The target is a bacterial heme-binding protein, or possibly one domain of it. The site is a patch of helices, strands and loops that mixes hydrophobic side chains with charges of both signs. All structures and binding effects here are model predictions, so experiments could show something different.

Target sequence: MKTKQVITLDDAKRVAAAARAEAAGNHWDVVIAIVDEGGHLKYFEREDAMIGSIEVAIAKAKSALLFRRPSKLWEDKVVAGNSGCLSMPGVLATEGGLPLIIGDDVVGAIGVSGVKSSEDGQVAAAGAKAL

The binder is a nanobody, numbered sequentially rather than by an antibody scheme.

Starting sequence: QVQLVESGGGSVQAGGSLRLSCAASGSISNFNFMGWFRQAPGKEREGVAALNVDDGSTYYANSVKGRFTVSLDNAKNTVYLQMNSLKPEDTALYYCAAANYKILDRLSPGLYNYWGQGTQVTVSA

Predicted starting complex, target first:
Amino acid sequence: MKTKQVITLDDAKRVAAAARAEAAGNHWDVVIAIVDEGGHLKYFEREDAMIGSIEVAIAKAKSALLFRRPSKLWEDKVVAGNSGCLSMPGVLATEGGLPLIIGDDVVGAIGVSGVKSSEDGQVAAAGAKAL
Amino acid sequence: QVQLVESGGGSVQAGGSLRLSCAASGSISNFNFMGWFRQAPGKEREGVAALNVDDGSTYYANSVKGRFTVSLDNAKNTVYLQMNSLKPEDTALYYCAAANYKILDRLSPGLYNYWGQGTQVTVSA
């Protein structure tokens, strides 16, 4: 059997605070969602972001966890004309989802939605860096 | 935004050496990974070497292990690729790339979100 680290609620709060600070500094209204190592919601916040961003942010986080990769990877494949990835269960092909990584372990994921996908990604990266 | 500019490419005979440089216009401490990629004519872009900016860990393609060394100079905001014992099959356009997030497949070009324009390396037999 292997042991692995898991994120705590305090870890998720620290990641979310950094993401929120980045969004606030740019006057962006976003949803921030963090999932644990099993893909279950660990943390969620939304103030004034549109309600359509709720499920998108959660899906971006789950996609990043499932595939251990940024959701931007799938967006880039679609833009390049390789849209076969859209048939894979759990893919969300829009930037804004990042795995949360310690060493070689994916310990969770963050998903951000509410502004342009590149801006969602910028907010997600600021959060992930604070882990 | 941050720009990556490669230099040091050129022509060399087999067995020779070159050192590529990648200068970042902003602080490289904002990146988590930096790496070198190459694309030969008619081929897909492939990973050559990468380094974790935070802990200095390095990663190499099997085809270049023992011949190429990636290194970082924080003071100069520059990443280097020292290429020794060059072979004709190393001929390619070499790109510097960076990611501002952590990645697991460190030699996968699709996971990097900042790119330079490339520098040509030509190795003659």

CDR3 makes most of the initial contacts. Binder Y101 rests on target P70 and L98, K102 on target I101, L104 on target R68, I101, D104 and V106, and L111 on target R69, P70 and L73. Binder R106 pairs with target D104, and the backbone of S29 in CDR1 hydrogen-bonds to target K129. Mutations are always in the binder, and each variant is compared with the template, meaning the best design so far.

## Variant 1: positions 101 and 110

For binding to the target, Y101→K + G110→N is predicted to be very harmful. No reliable binding mode emerges. Lysine puts a charge where a ring covered target P70 and L98, and asparagine adds a side chain beside target L73. Either could be responsible.

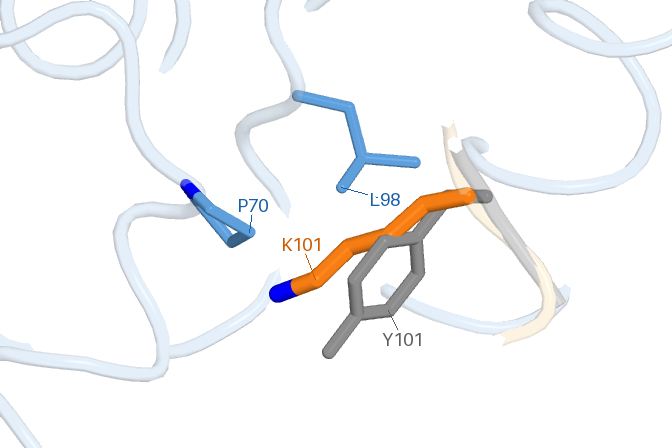
Y101→K overlaid on the template's pose near target P70 and L98, with the old side chain gray, the new one orange and target residues blue. Here and below, any dashes link polar atoms that lie close in one sampled model; some don't hold up in repeat predictions, and the text doesn't count them.

## Variant 2: position 103

In the I103→P variant, predicted recognition of the target is poorer than in the template. Isoleucine only grazes target I101, and proline makes no lasting contact. The nanobody repositions: its Y101 trades target L98 for R69, P99 and I101, and its L104 leaves target V106. Proline probably constrains the loop and so displaces its neighbors.

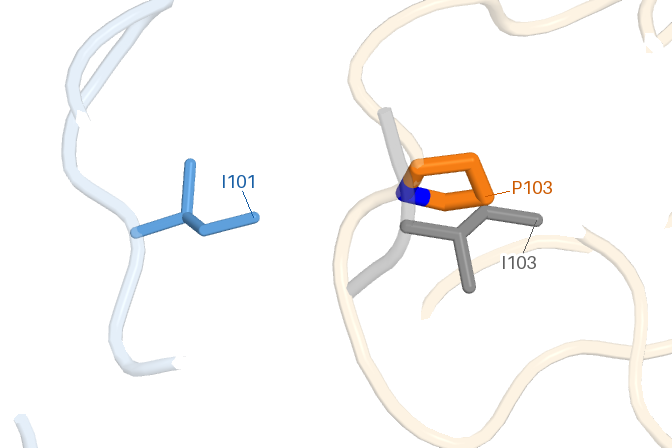
I103→P beside target I101.

## Variant 3: positions 100, 105 and 110

The N100→S + D105→Q + G110→I variant is expected to lose much of its affinity. The original residues only brush target A125, R69 and L73, respectively, yet the new complex cannot be placed with confidence. Those light contacts don't explain so large a drop.

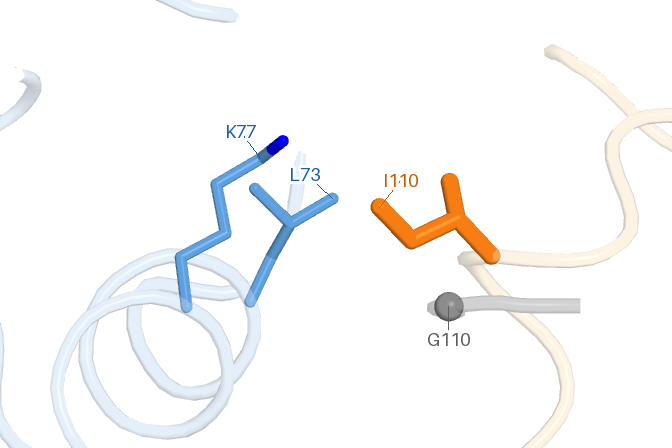
G110→I near target L73 and K77.

## Variant 4: position 105

Basically, D105→E pushes predicted binding upward. Aspartate hardly reaches target R69, whereas glutamate forms a salt bridge with it. The charge is unchanged, so the extra methylene likely supplies the missing reach. This variant becomes the template.

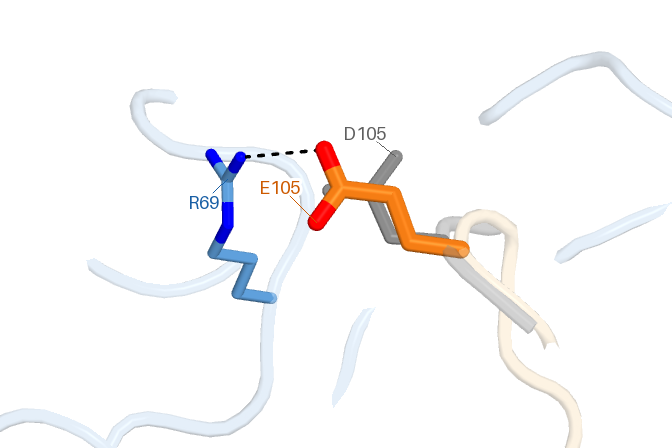
D105→E beside target R69.

## Variant 5: positions 101, 105 and 111

Y101→F + E105→N + L111→I does heavy damage to modelled binding, leaving the docking uncertain. Phenylalanine drops the hydroxyl from the ring over target P70 and L98, asparagine cannot keep the salt bridge to target R69, and isoleucine reshapes the contact with target R69 and L73. Their separate effects are unknown.

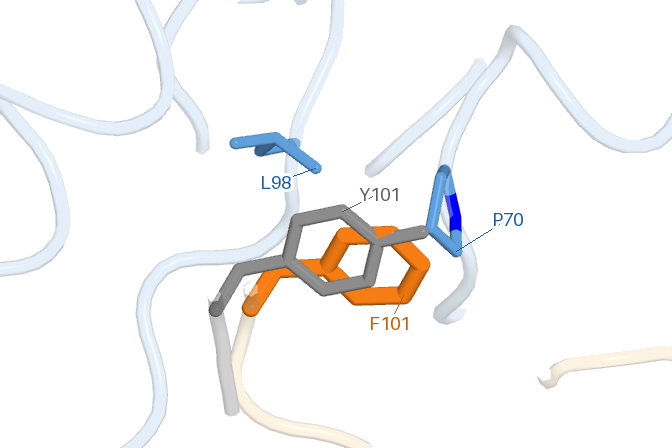
Y101→F near target P70 and L98.

## Variant 6: positions 100 and 110

With N100→K + G110→E, predicted recognition improves over the template. Two marginal contacts, with target A125 and L73, give way to charge pairs. Binder K100 bridges to target E95, while binder E110 bridges to target R69 and K77 and lies against L73.

The nanobody also settles differently. Its Y101 now hydrogen-bonds to target E95 and presses against both E95 and G121, while its S29 lets go of target K129. Matching charges on both sides of the site plausibly outweighs that loss. Both mutations are carried forward.

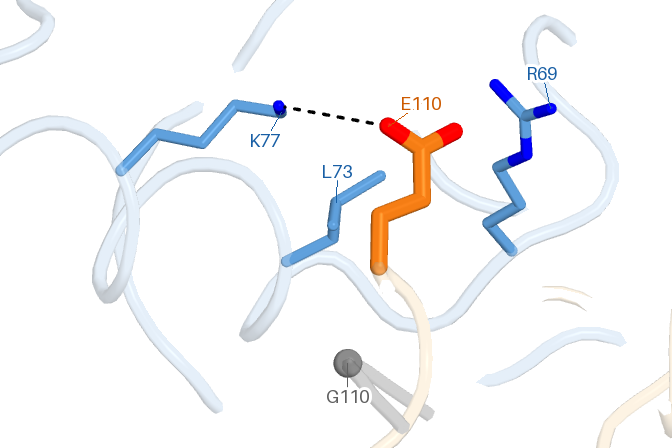
G110→E among target R69, L73 and K77.

## Variant 7: positions 104, 111 and 113

The L104→P + L111→N + N113→G variant is predicted to lose affinity. Proline still contacts target I101, exchanging D104 for R68 and V106. Asparagine only skims target R69 and L73, where leucine sat firmly, and glycine gives up binder N113's contact with target K72 and hydrogen bond to D76.

Binder E105 switches from target R69 to R68, E110 slips off target L73, and K102 loses a hydrogen bond to the backbone of target I101. A new bond from binder Y114 to target K72 apparently cannot compensate.

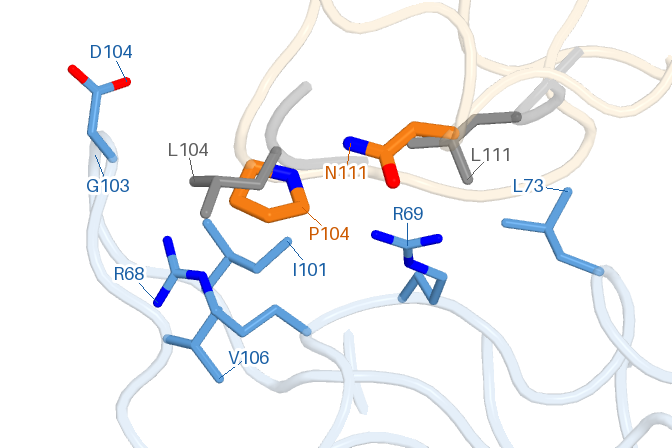
L104→P + L111→N with target R68, R69, L73, I101 and V106.

## Variant 8: positions 32, 102 and 103

N32→A + K102→R + I103→L moves computed binding upward. Position 32 in CDR1 makes no consistent target contact before or after, and leucine touches target P70 as isoleucine does in the template. Arginine gives up lysine's packing and hydrogen bond at target I101 and lies along target K129. These contacts offer no clear reason for the gain, and no single mutation can be credited. All three enter the template.

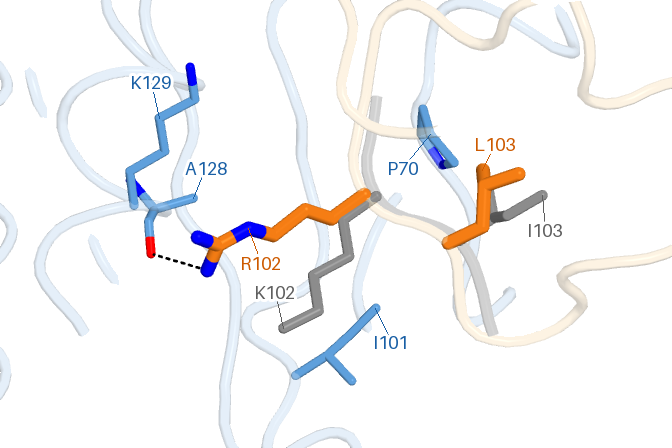
K102→R + I103→L with target P70, I101 and K129.

## Variant 9: position 101

Y101→I is predicted to be severely harmful to binding. In the template, tyrosine spans target P70, K72, E95, L98, G121 and A125 and hydrogen-bonds to E95. Isoleucine keeps only P70 and L98.

The neighbors change too: binder K100 loses target E95, L103 loses target P70, and R102 moves from target K129 to I101, although L111 picks up target P70. The long, hydroxyl-tipped ring seems to anchor the loop in a way that a shorter aliphatic group cannot.

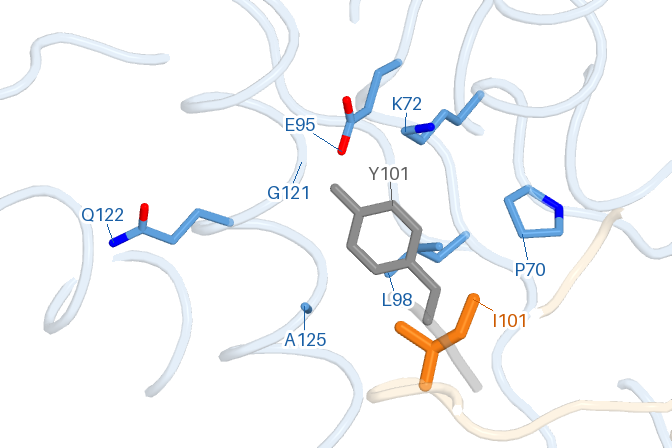
Y101→I with target P70, K72, E95, L98, G121 and A125.

## Variant 10: positions 102, 105 and 111

In the R102→D + E105→W + L111→Y variant, modelled recognition is far poorer than in the template. Aspartate sits against target I101 instead of K129. Tryptophan lies on target R68 and R69 but forfeits the salt bridge, and tyrosine keeps leucine's contacts while adding a hydrogen bond to target R69. Meanwhile, binder L103 and E110 come away from target P70 and L73. The added bulk may disturb the fit, though the charge changes could matter as much.

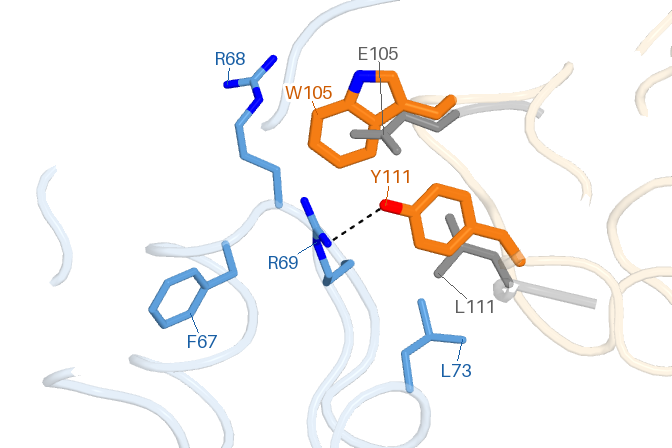
L111→Y + E105→W near target R68, R69 and L73.

## Variant 11: positions 103 and 105

The L103→Y + E105→A variant is expected to lose a great deal of affinity. It yields no trustworthy arrangement on the target. Alanine cannot pair with target R69, and tyrosine may be too large for leucine's place beside target P70.

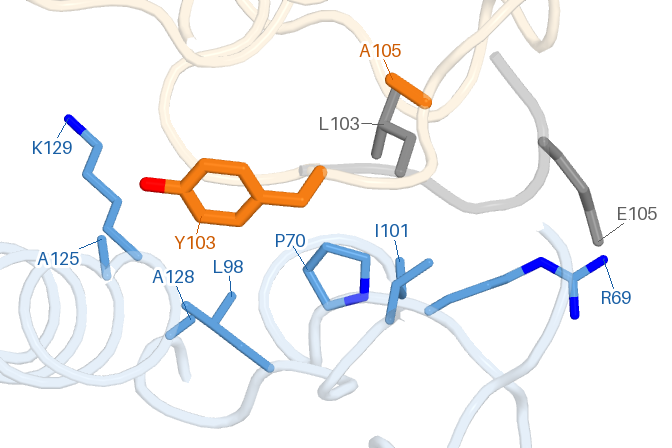
L103→Y + E105→A overlaid on the template's pose near target R69 and P70.

## Variant 12: positions 100 and 102

Basically, K100→N + R102→K, which restores two starting residues, sends predicted binding downward. Asparagine loses the bridge to target E95 and just grazes A125, while lysine returns from target K129 to I101. Binder S29 and L104 regain target K129 and V106, but Y101 loses target E95 and G121.

This reverses the contact changes around Y101 in variant 6, suggesting that binder K100 helps seat the tyrosine, although it is never changed alone.

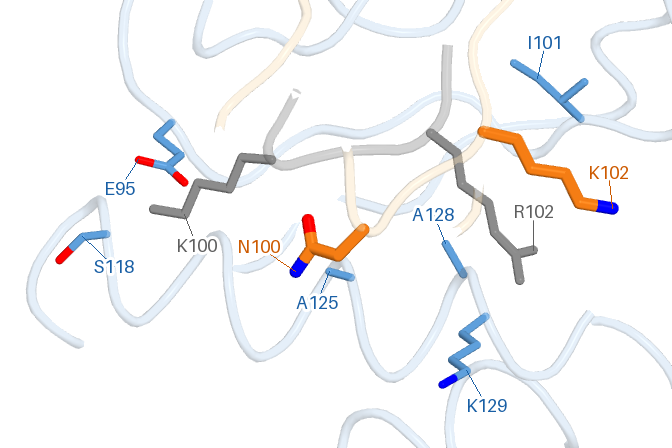
K100→N + R102→K with target E95, I101, A125 and K129.

## Variant 13: position 102

For binding to the target, R102→E is predicted to be very damaging. Arginine lies against target K129, so an acid might seem a natural partner, yet no dependable complex results. The contacts don't explain this. A nearby opposite charge is no guarantee of a salt bridge.

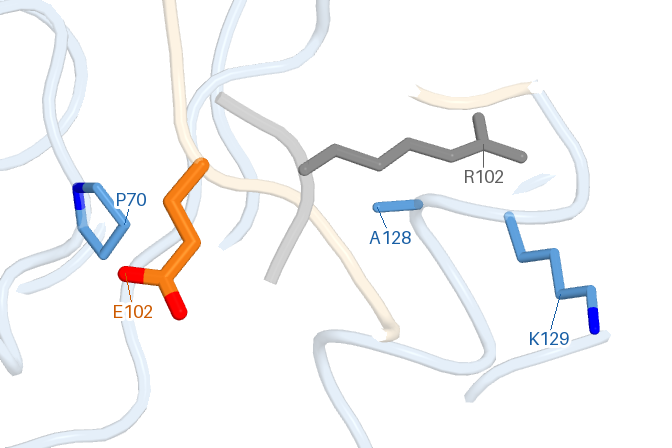
R102→E near target P70, A128 and K129.

## Variant 14: position 102

With R102→F, predicted recognition falls far below that of the template. The model again finds no convincing placement, so a hydrophobic ring does not replace arginine beside target K129. Taken with the acidic variants, this suggests a preference for a long, flexible, basic side chain.

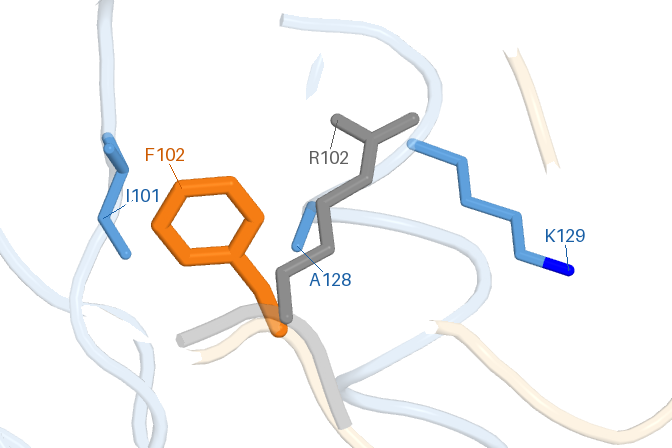
R102→F overlaid on the template's pose near target I101, A128 and K129.

## Variant 15: position 110

The E110→Y variant is predicted to lose affinity sharply. Tyrosine keeps the contact with target L73 but loses the salt bridge to K77. Glutamate's charge is probably what counts, though the ring's bulk may add a penalty, since earlier templates manage with glycine.

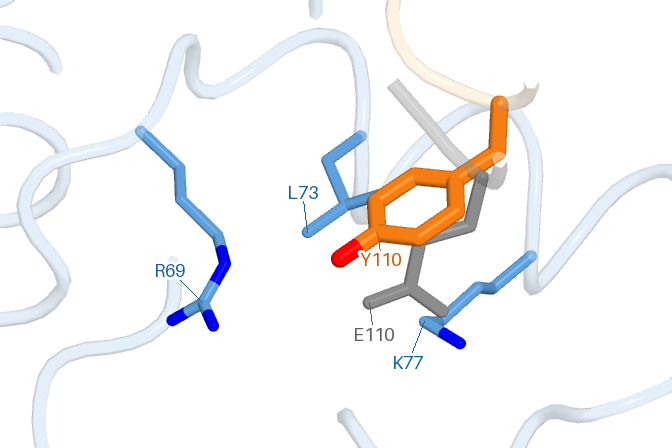
E110→Y among target R69, L73 and K77.

## What the predictions favor

The best design is variant 8, which carries N32→A + N100→K + K102→R + I103→L + D105→E + G110→E. Its predicted binding is far better than that of the starting nanobody, and its interface is modelled with confidence.

Final sequence: QVQLVESGGGSVQAGGSLRLSCAASGSISNFAFMGWFRQAPGKEREGVAALNVDDGSTYYANSVKGRFTVSLDNAKNTVYLQMNSLKPEDTALYYCAAAKYRLLERLSPELYNYWGQGTQVTVSA

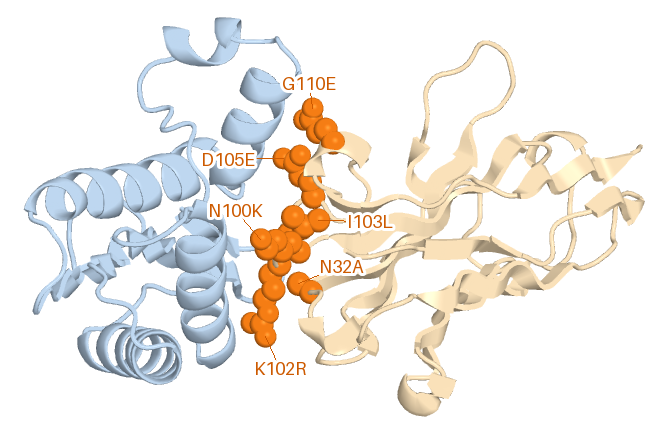
The final complex, with the target pale blue, the binder pale orange and side chains that differ from the start as orange spheres.

The predictions favor a CDR3 built around tyrosine at 101, which covers target P70 and L98 and hydrogen-bonds to E95. Around it they favor matched charges: lysine at 100 for target E95, glutamate at 105 for target R69, and glutamate at 110 for target K77. Binder R106, never varied, pairs with target D104 and hydrogen-bonds to the backbone of G103.

Position 102 does best with a basic residue, arginine in the final design. Leucines supply the remaining packing, with 103 against target P70, 104 against target R68, I101 and D104, and 111 against target R69 and L73.

The clearest things to avoid are isoleucine at 101, glutamate or phenylalanine at 102, proline at 103 and tyrosine at 110. Every variant that removes the acid at 105 also fares badly in the model, though always alongside other mutations.